# Editing a minibinder against flagellar protein FliT

The target is flagellar protein FliT from the Terrabacteria group.

Target sequence: MDTQQQLLQVSAKLYQVLESVPHGEQRDAFLQDVDRLLNERGRLIESLVQNNIQLDSHNKDHVLLKKLDEGIKQRLEQVMEAIKLDMKNLQKTKKHEKRYINPYASVQVMDGKYYDRKS

Starting binder: FDEERVRALMELFERVLEAIERELREIEREYAGDPTVGLMLYVRAAQRGPKKLARTLRRIDRVLRQ

This is the structural model for those sequences.
Amino acid sequence: MDTQQQLLQVSAKLYQVLESVPHGEQRDAFLQDVDRLLNERGRLIESLVQNNIQLDSHNKDHVLLKKLDEGIKQRLEQVMEAIKLDMKNLQKTKKHEKRYINPYASVQVMDGKYYDRKS
Amino acid sequence: FDEERVRALMELFERVLEAIERELREIEREYAGDPTVGLMLYVRAAQRGPKKLARTLRRIDRVLRQ
Repeated sequence: MDTQQQLLQVSAKLYQVLESVPHGEQRDAFLQDVDRLLNERGRLIESLVQNNIQLDSHNKDHVLLKKLDEGIKQRLEQVMEAIKLDMKNLQKTKKHEKRYINPYASVQVMDGKYYDRKS
Repeated sequence: FDEERVRALMELFERVLEAIERELREIEREYAGDPTVGLMLYVRAAQRGPKKLARTLRRIDRVLRQ
């Protein structure tokens, strides 16, 4: 299988894997798989560049590669949206607990510049 | 979780997105008359960006679980 076909297959796999974004603890393994595939894709792109292989815009595979790249980026943004939702839910839980905490103390702690130390 | 670190990483994610979009616009403008050069540069630029995006997402996700 030539390098262009391998690149197409890896890009399609990336797009497929990114379709179903898990929540919570399963997301780390998911993102590790995405990183592995992106590294493989990067090796294939570097091979094309180093061999001066030209991509023809009239070639269907090159048009598909461009569409897959755009789709992969869009789906990575969707992963960020899933993370933001989890963060908002975590902040709701923290906000409920915060009802028993002095608001002025949280301002100093949240800046992160100073530790309350005795040791 | 460390909210300050999450905010910084989310800002990094947005800066990477903006850099990718800027680079792609520059490629389309500069090489519009040469589809073979423009397409190769487009694919290379798009590859680097998604890799950094994905790693930033994983870093955020790990901080949220701490």

All structures and binding changes here are computational predictions, not experimental observations.

## Mutant 1: P35→R and R58→Q

Together, P35→R and R58→Q are predicted to leave binding about the same. Both sit on binder helix 2, where position 35 only grazes target S57 with either side chain. Binder R58 forms a salt bridge with target D28, hydrogen-bonds to Q32 and rests against L31, while glutamine keeps only the L31 contact. Those polar links appear dispensable, and the starting design stays.

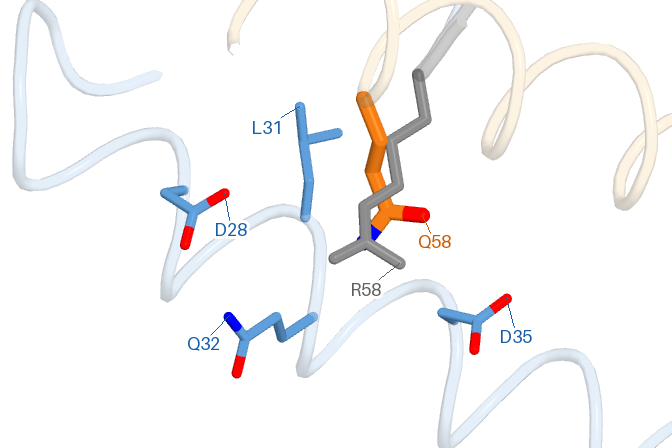
Binder edit R58→Q, with the old side chain gray, the new one orange, and target D28, L31, Q32 and D35 blue. Here and below, any dashes link polar atoms that lie close in one sampled model; the description keeps to bonds found in a majority of the models.

## Mutant 2: F13→L and L17→A

The helix 1 pair F13→L and L17→A is predicted to diminish binding. Binder L13 keeps the phenylalanine's contact with target M80 and adds K84, but A17 gives up target E77 and hardly reaches M80. The binder also shifts, and its M10 loses target M80. Smaller side chains may fill this surface less well, though neither edit is tested alone. Both are dropped.

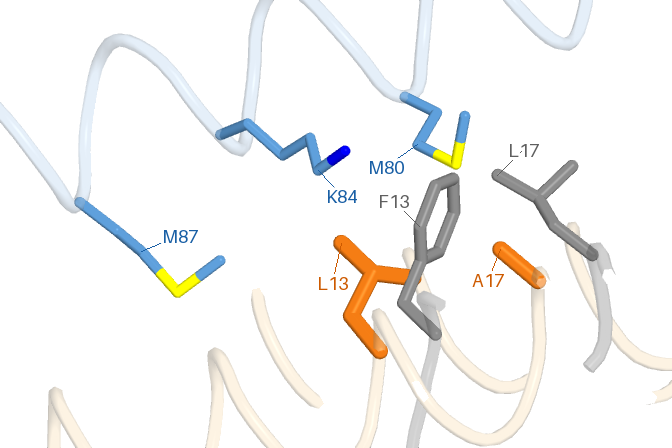
F13→L and L17→A near target M80, K84 and M87, with the old binder overlaid on the new pose.

## Mutant 3: E14→D and E21→D

Shortening two helix 1 acids, E14→D and E21→D, is predicted to boost binding. Binder position 14 loses a marginal contact with target K84. Position 21, previously without a steady partner, now forms a salt bridge with target K73. The shorter side chain may place the same charge more usefully, although either edit could contribute. This becomes the best design so far.

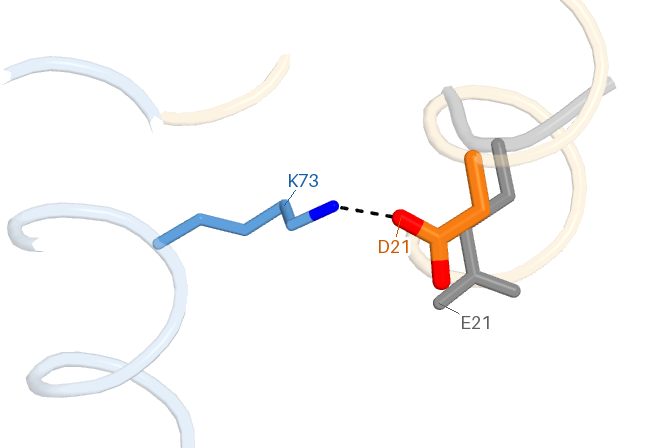
Binder edit E21→D beside target K73.

## Mutant 4: A46→S

A46→S is predicted to diminish binding sharply. On binder helix 2, A46 sits against target D69 and makes a backbone hydrogen bond to target R41. Serine keeps that bond and adds one to D69, so the local contacts don't explain the loss. Perhaps the hydroxyl crowds the site, or costs more to strip of water than its new bond repays. Alanine stays.

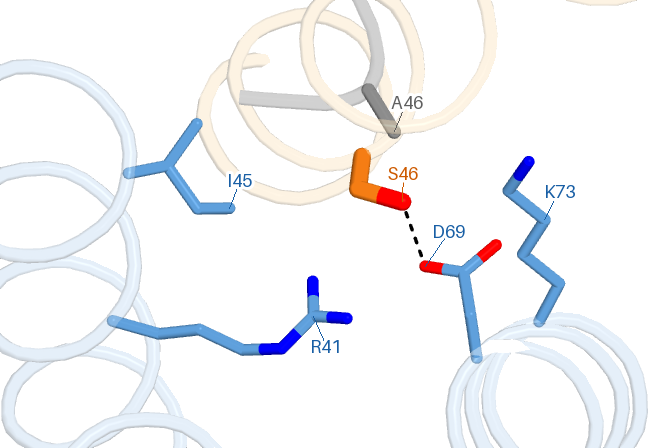
A46→S among target R41, I45, D69 and K73.

## Mutant 5: T36→D

With T36→D, the model predicts a boost in binding. Binder T36, early in helix 2, already hydrogen-bonds to target S57. Aspartate keeps that link and also bonds to the S57 backbone, while binder Y42 gains packing against target E70. A carboxylate is a good acceptor for a loop's backbone NH, which plausibly outweighs repulsion from nearby target D56. The edit is carried forward.

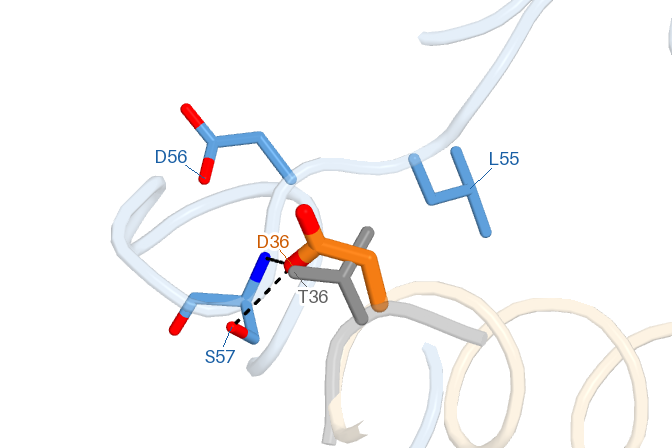
T36→D alongside target L55, D56 and S57.

## Mutant 6: F13→L and L17→A

On the updated design, F13→L and L17→A are predicted to diminish binding greatly. Here binder F13 lies against target E77 and M80, and L17 against target K73 and E77. Both replacements touch M80, and L13 adds K84, but neither reaches K73 or E77. New contacts elsewhere apparently cannot make up for uncovering this stretch of target helix. The pair is discarded.

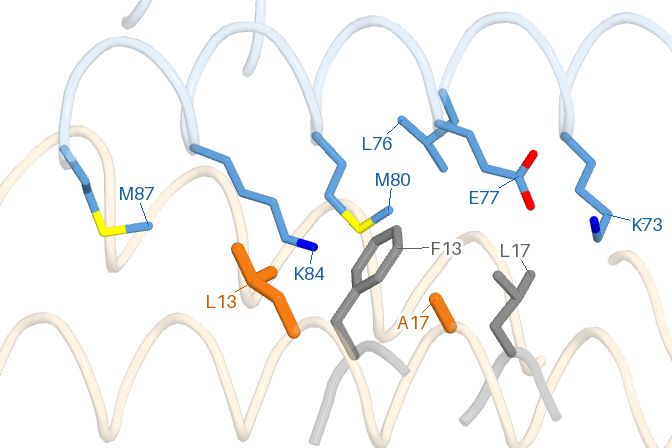
F13→L and L17→A with target K73, L76, E77, M80, K84 and M87.

## Mutant 7: E28→Q and L39→Y

Predicted binding is strongly diminished by E28→Q with L39→Y. Neutralizing binder E28 on helix 1 removes its salt bridge to target K66, along with a close approach to the like-charged E70. On helix 2, Y39 keeps leucine's partners, adds target D56 and hydrogen-bonds to the backbone of target H62.

However, binder M40, Y42 and A46 lose contacts with target L48, E70 and R41, respectively. The bulky ring may unseat its neighbors, the lost charge may matter, or both. Neither edit is kept.

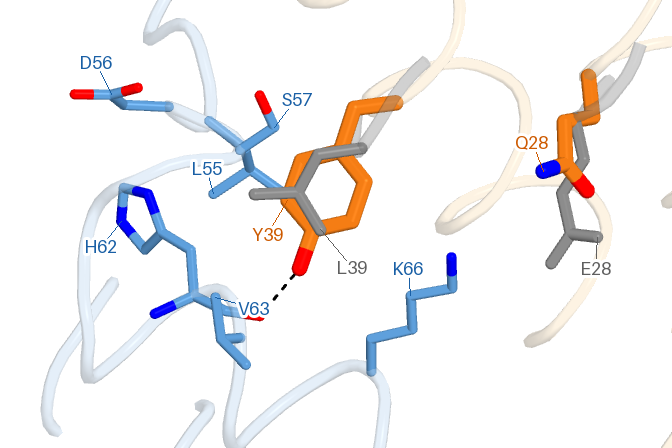
L39→Y and E28→Q with target L55, D56, S57, H62, V63 and K66.

## Mutant 8: Y42→P

Y42→P is predicted to diminish binding severely. Binder Y42 lies against target K66 and E70 and hydrogen-bonds to E70. The mutant cannot be placed reliably on the target, so its contacts are unknown. Proline removes the ring and lacks the backbone NH a helix needs, making distortion of helix 2 a likely cause. Tyrosine stays.

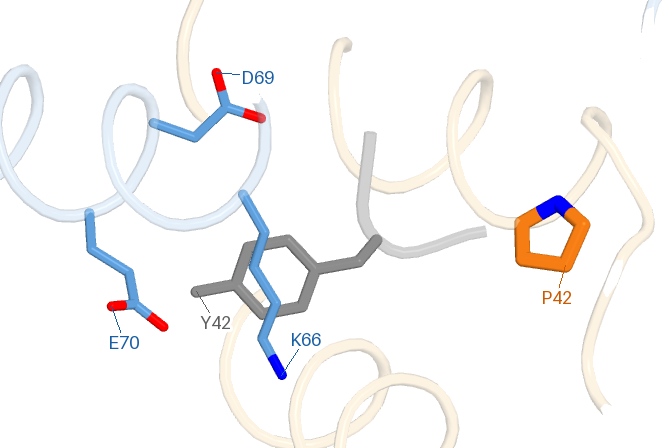
Y42→P overlaid on the earlier design's pose, near target K66, D69 and E70.

## Mutant 9: L17→A and Y42→F

Combining L17→A with Y42→F greatly diminishes predicted binding. Alanine trims the side chain that covers target K73 and E77, while phenylalanine lacks the hydroxyl available to bond with target E70. No dependable model of the complex emerges, and either loss could be responsible. The best design so far is unchanged.

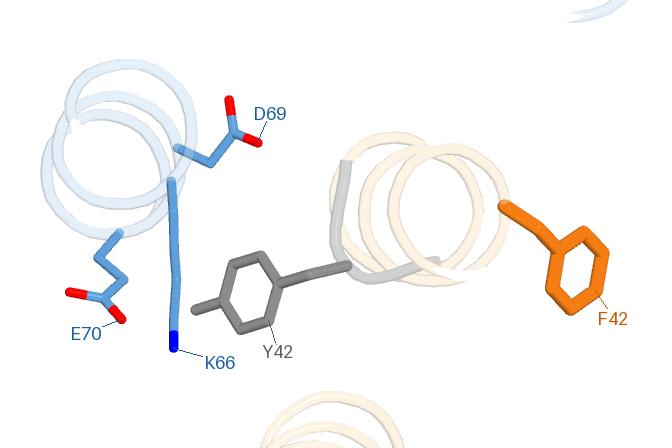
Y42→F superimposed on the earlier design's pose, with target K66, D69 and E70.

## Mutant 10: L17→S and P50→F

Combining L17→S with P50→F is predicted to boost binding. Binder P50 only skims target L38 and L76, whereas F50 nestles among L38, R41, D69, I72, K73 and L76. The ring seems to fill a partly hydrophobic hollow, and removing proline may also steady helix 2.

Binder S17 trades packing for hydrogen bonds to target K73 and E77, which alanine's side chain cannot make. Meanwhile, binder Y42 loses its hydrogen bond to target E70. The two edits' contributions can't be separated, and both enter the best design so far.

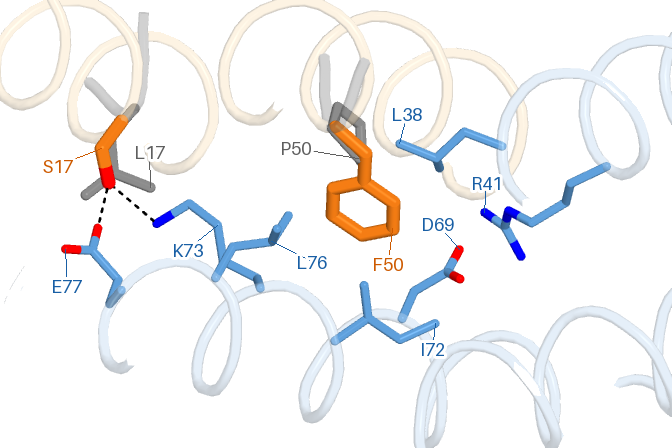
P50→F and L17→S with target L38, R41, D69, I72, K73, L76 and E77.

## Mutant 11: Y42→F and R44→M

Little change in binding is predicted for Y42→F with R44→M. Binder position 42 still leans on target K66, and position 44 on target V49. With the E70 hydrogen bond already absent, the tyrosine hydroxyl seems to add little, and methionine can offer valine a nonpolar surface much as arginine's stem does. The edits are not retained.

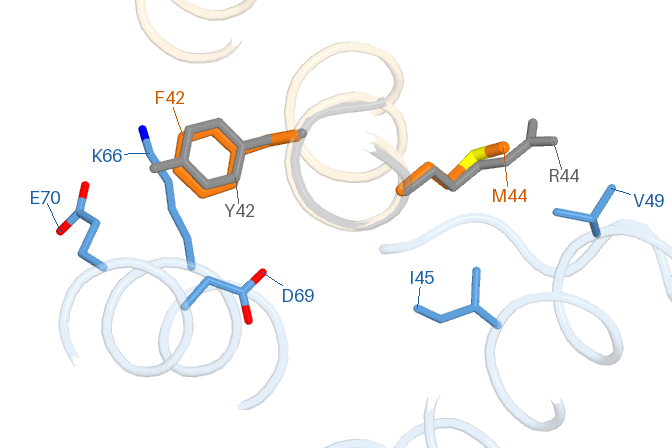
Y42→F and R44→M near target I45, V49, K66, D69 and E70.

## Mutant 12: Y42→F and L64→P

Y42→F plus L64→P is predicted to diminish binding drastically. Their original side chains touch target K66 and M87, respectively, but the mutant's placement is uncertain. Since F42 is tolerated in mutant 11, suspicion falls on proline, which removes a hydrophobic side chain and may fray the end of binder helix 2. The pair is set aside.

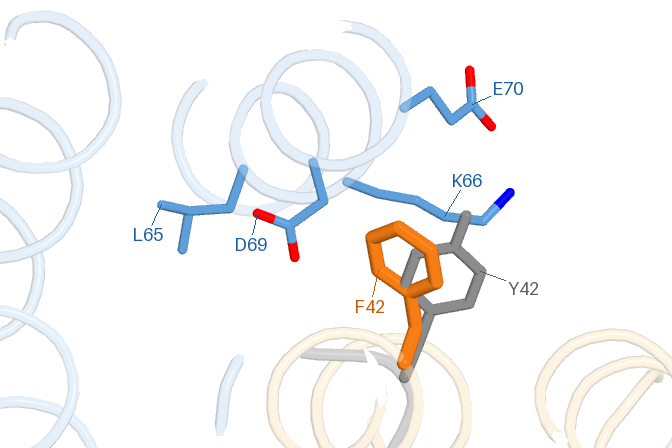
Y42→F laid over the earlier design's pose, beside target L65, K66, D69 and E70.

## Mutant 13: I20→V and R62→K

Predicted binding holds steady with I20→V and R62→K. On binder helix 1, valine still reaches target K73 despite being a carbon smaller. At binder position 62, neither arginine nor lysine has a lasting target partner. Similar chemistry and unchanged contacts fit the result, and the best design so far stands.

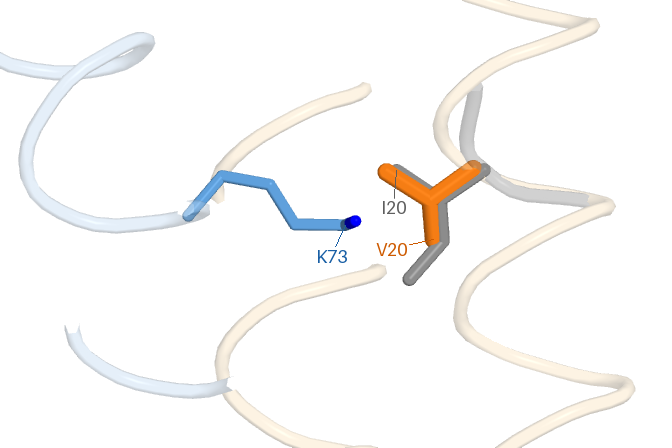
Binder edit I20→V next to target K73.

## Mutant 14: D14→E and Q47→D

D14→E and Q47→D are predicted to have little net effect on binding. Binder E14 gains a salt bridge to target K84 but swaps one acidic neighbor, target E77, for another, E81. On helix 2, D47 forms a salt bridge with target R41 and keeps I45, while giving up glutamine's hydrogen bond to the L38 backbone and its packing on R41 and G42. Gains and losses may cancel, and neither edit is adopted.

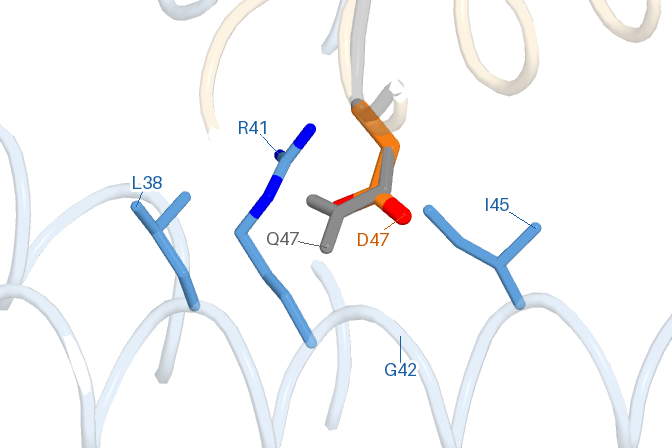
Q47→D among target L38, R41, G42 and I45.

## Mutant 15: D61→I

D61→I leaves predicted binding essentially level. Late in helix 2, binder D61 forms a salt bridge with target R27 but also sits near the negative D28. Isoleucine removes both attraction and repulsion, and instead lies against target R27, D28 and I83. Nonpolar contact seems a fair trade in this patch of mixed charge. Aspartate stays.

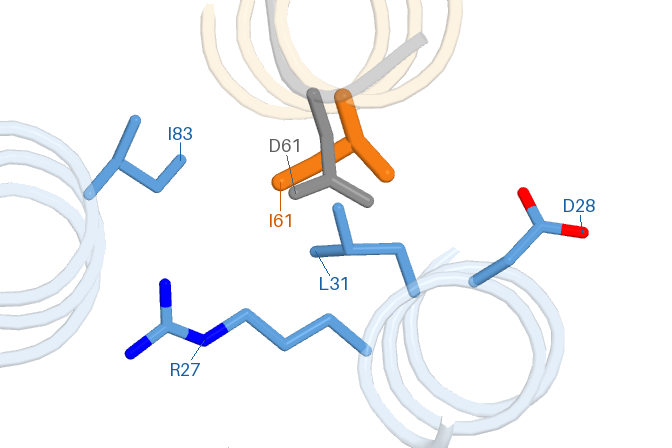
D61→I with target R27, D28, L31 and I83.

## Mutant 16: Y42→F and I60→V

For Y42→F with I60→V, the model predicts much the same binding. Binder F42 retains target K66, again suggesting that the hydroxyl is optional in this background. Binder V60 touches target M80 as isoleucine does, so a slightly smaller hydrophobic residue appears sufficient. Neither edit goes forward.

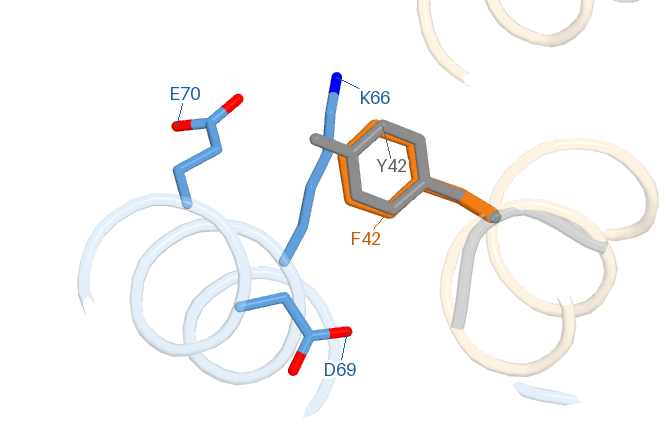
Y42→F beside target K66, D69 and E70.

## Mutant 17: D61→F and L64→R

D61→F and L64→R are predicted to neither boost nor diminish binding appreciably. Binder F61 loses the salt bridge to target R27 but rests against R27, L31 and I83. Binder R64 exchanges leucine's contact with target M87 for a salt bridge to D86, at the price of approaching the positive R27. These trades may balance, and the pair is not kept.

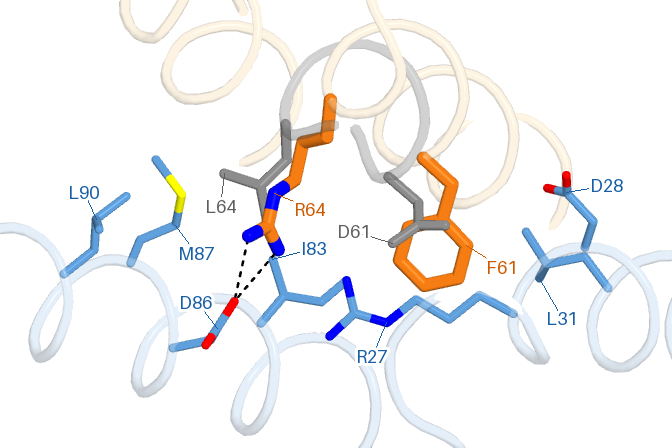
D61→F and L64→R with target R27, D28, L31, I83, D86, M87 and L90.

## The final design

Mutant 10 is the overall best. It carries E14→D, L17→S, E21→D, T36→D and P50→F, which together are predicted to boost binding greatly over the start.

Final binder: FDEERVRALMELFDRVSEAIDRELREIEREYAGDPDVGLMLYVRAAQRGFKKLARTLRRIDRVLRQ

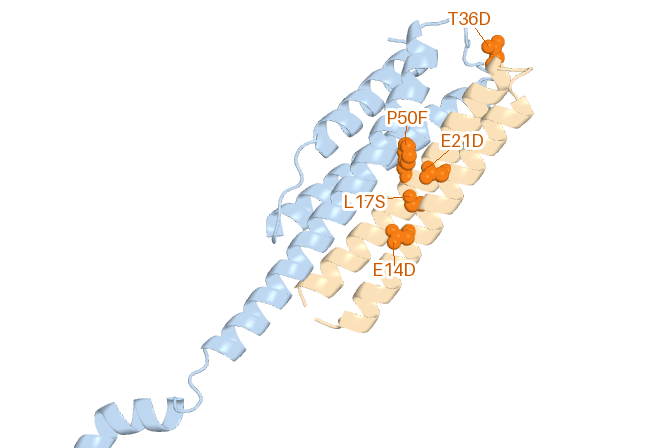
The whole final complex, with the target pale blue, the binder pale orange and side chains that differ from the start as orange spheres.

## What FliT wants from a binder

The predictions favor an unbroken helix 2 with a largely hydrophobic face. Binder L39, M40 and V43 gather around target L55, and aromatic F50 sits among target L38, I72 and L76. Binder L53, L57, I60 and L64 continue along the target from L76 to M87, joined by M10 and F13 from binder helix 1. At position 46, alanine is strongly preferred to serine.

Around this core, the favored designs have well-placed polar groups: binder D21 for target K73, D36 for the target's S57 loop, and S17 for target K73 and E77. Of the retained edits, only T36→D is tested alone. Binder E28, which pairs with target K66, also looks worth preserving.

There is more latitude at binder positions 20, 44, 47, 58, 60, 61 and 62, at least in the combinations tried. In the final background, position 42 accepts tyrosine or phenylalanine, and position 64 accepts arginine alongside F61.

The predictions argue against proline at 42 and probably at 64, the E28→Q and L39→Y pair, and every tested combination containing L17→A. An extra hydrogen bond is no guarantee of better predicted binding, so check whether the new side chain fits and whether its neighbors keep their contacts.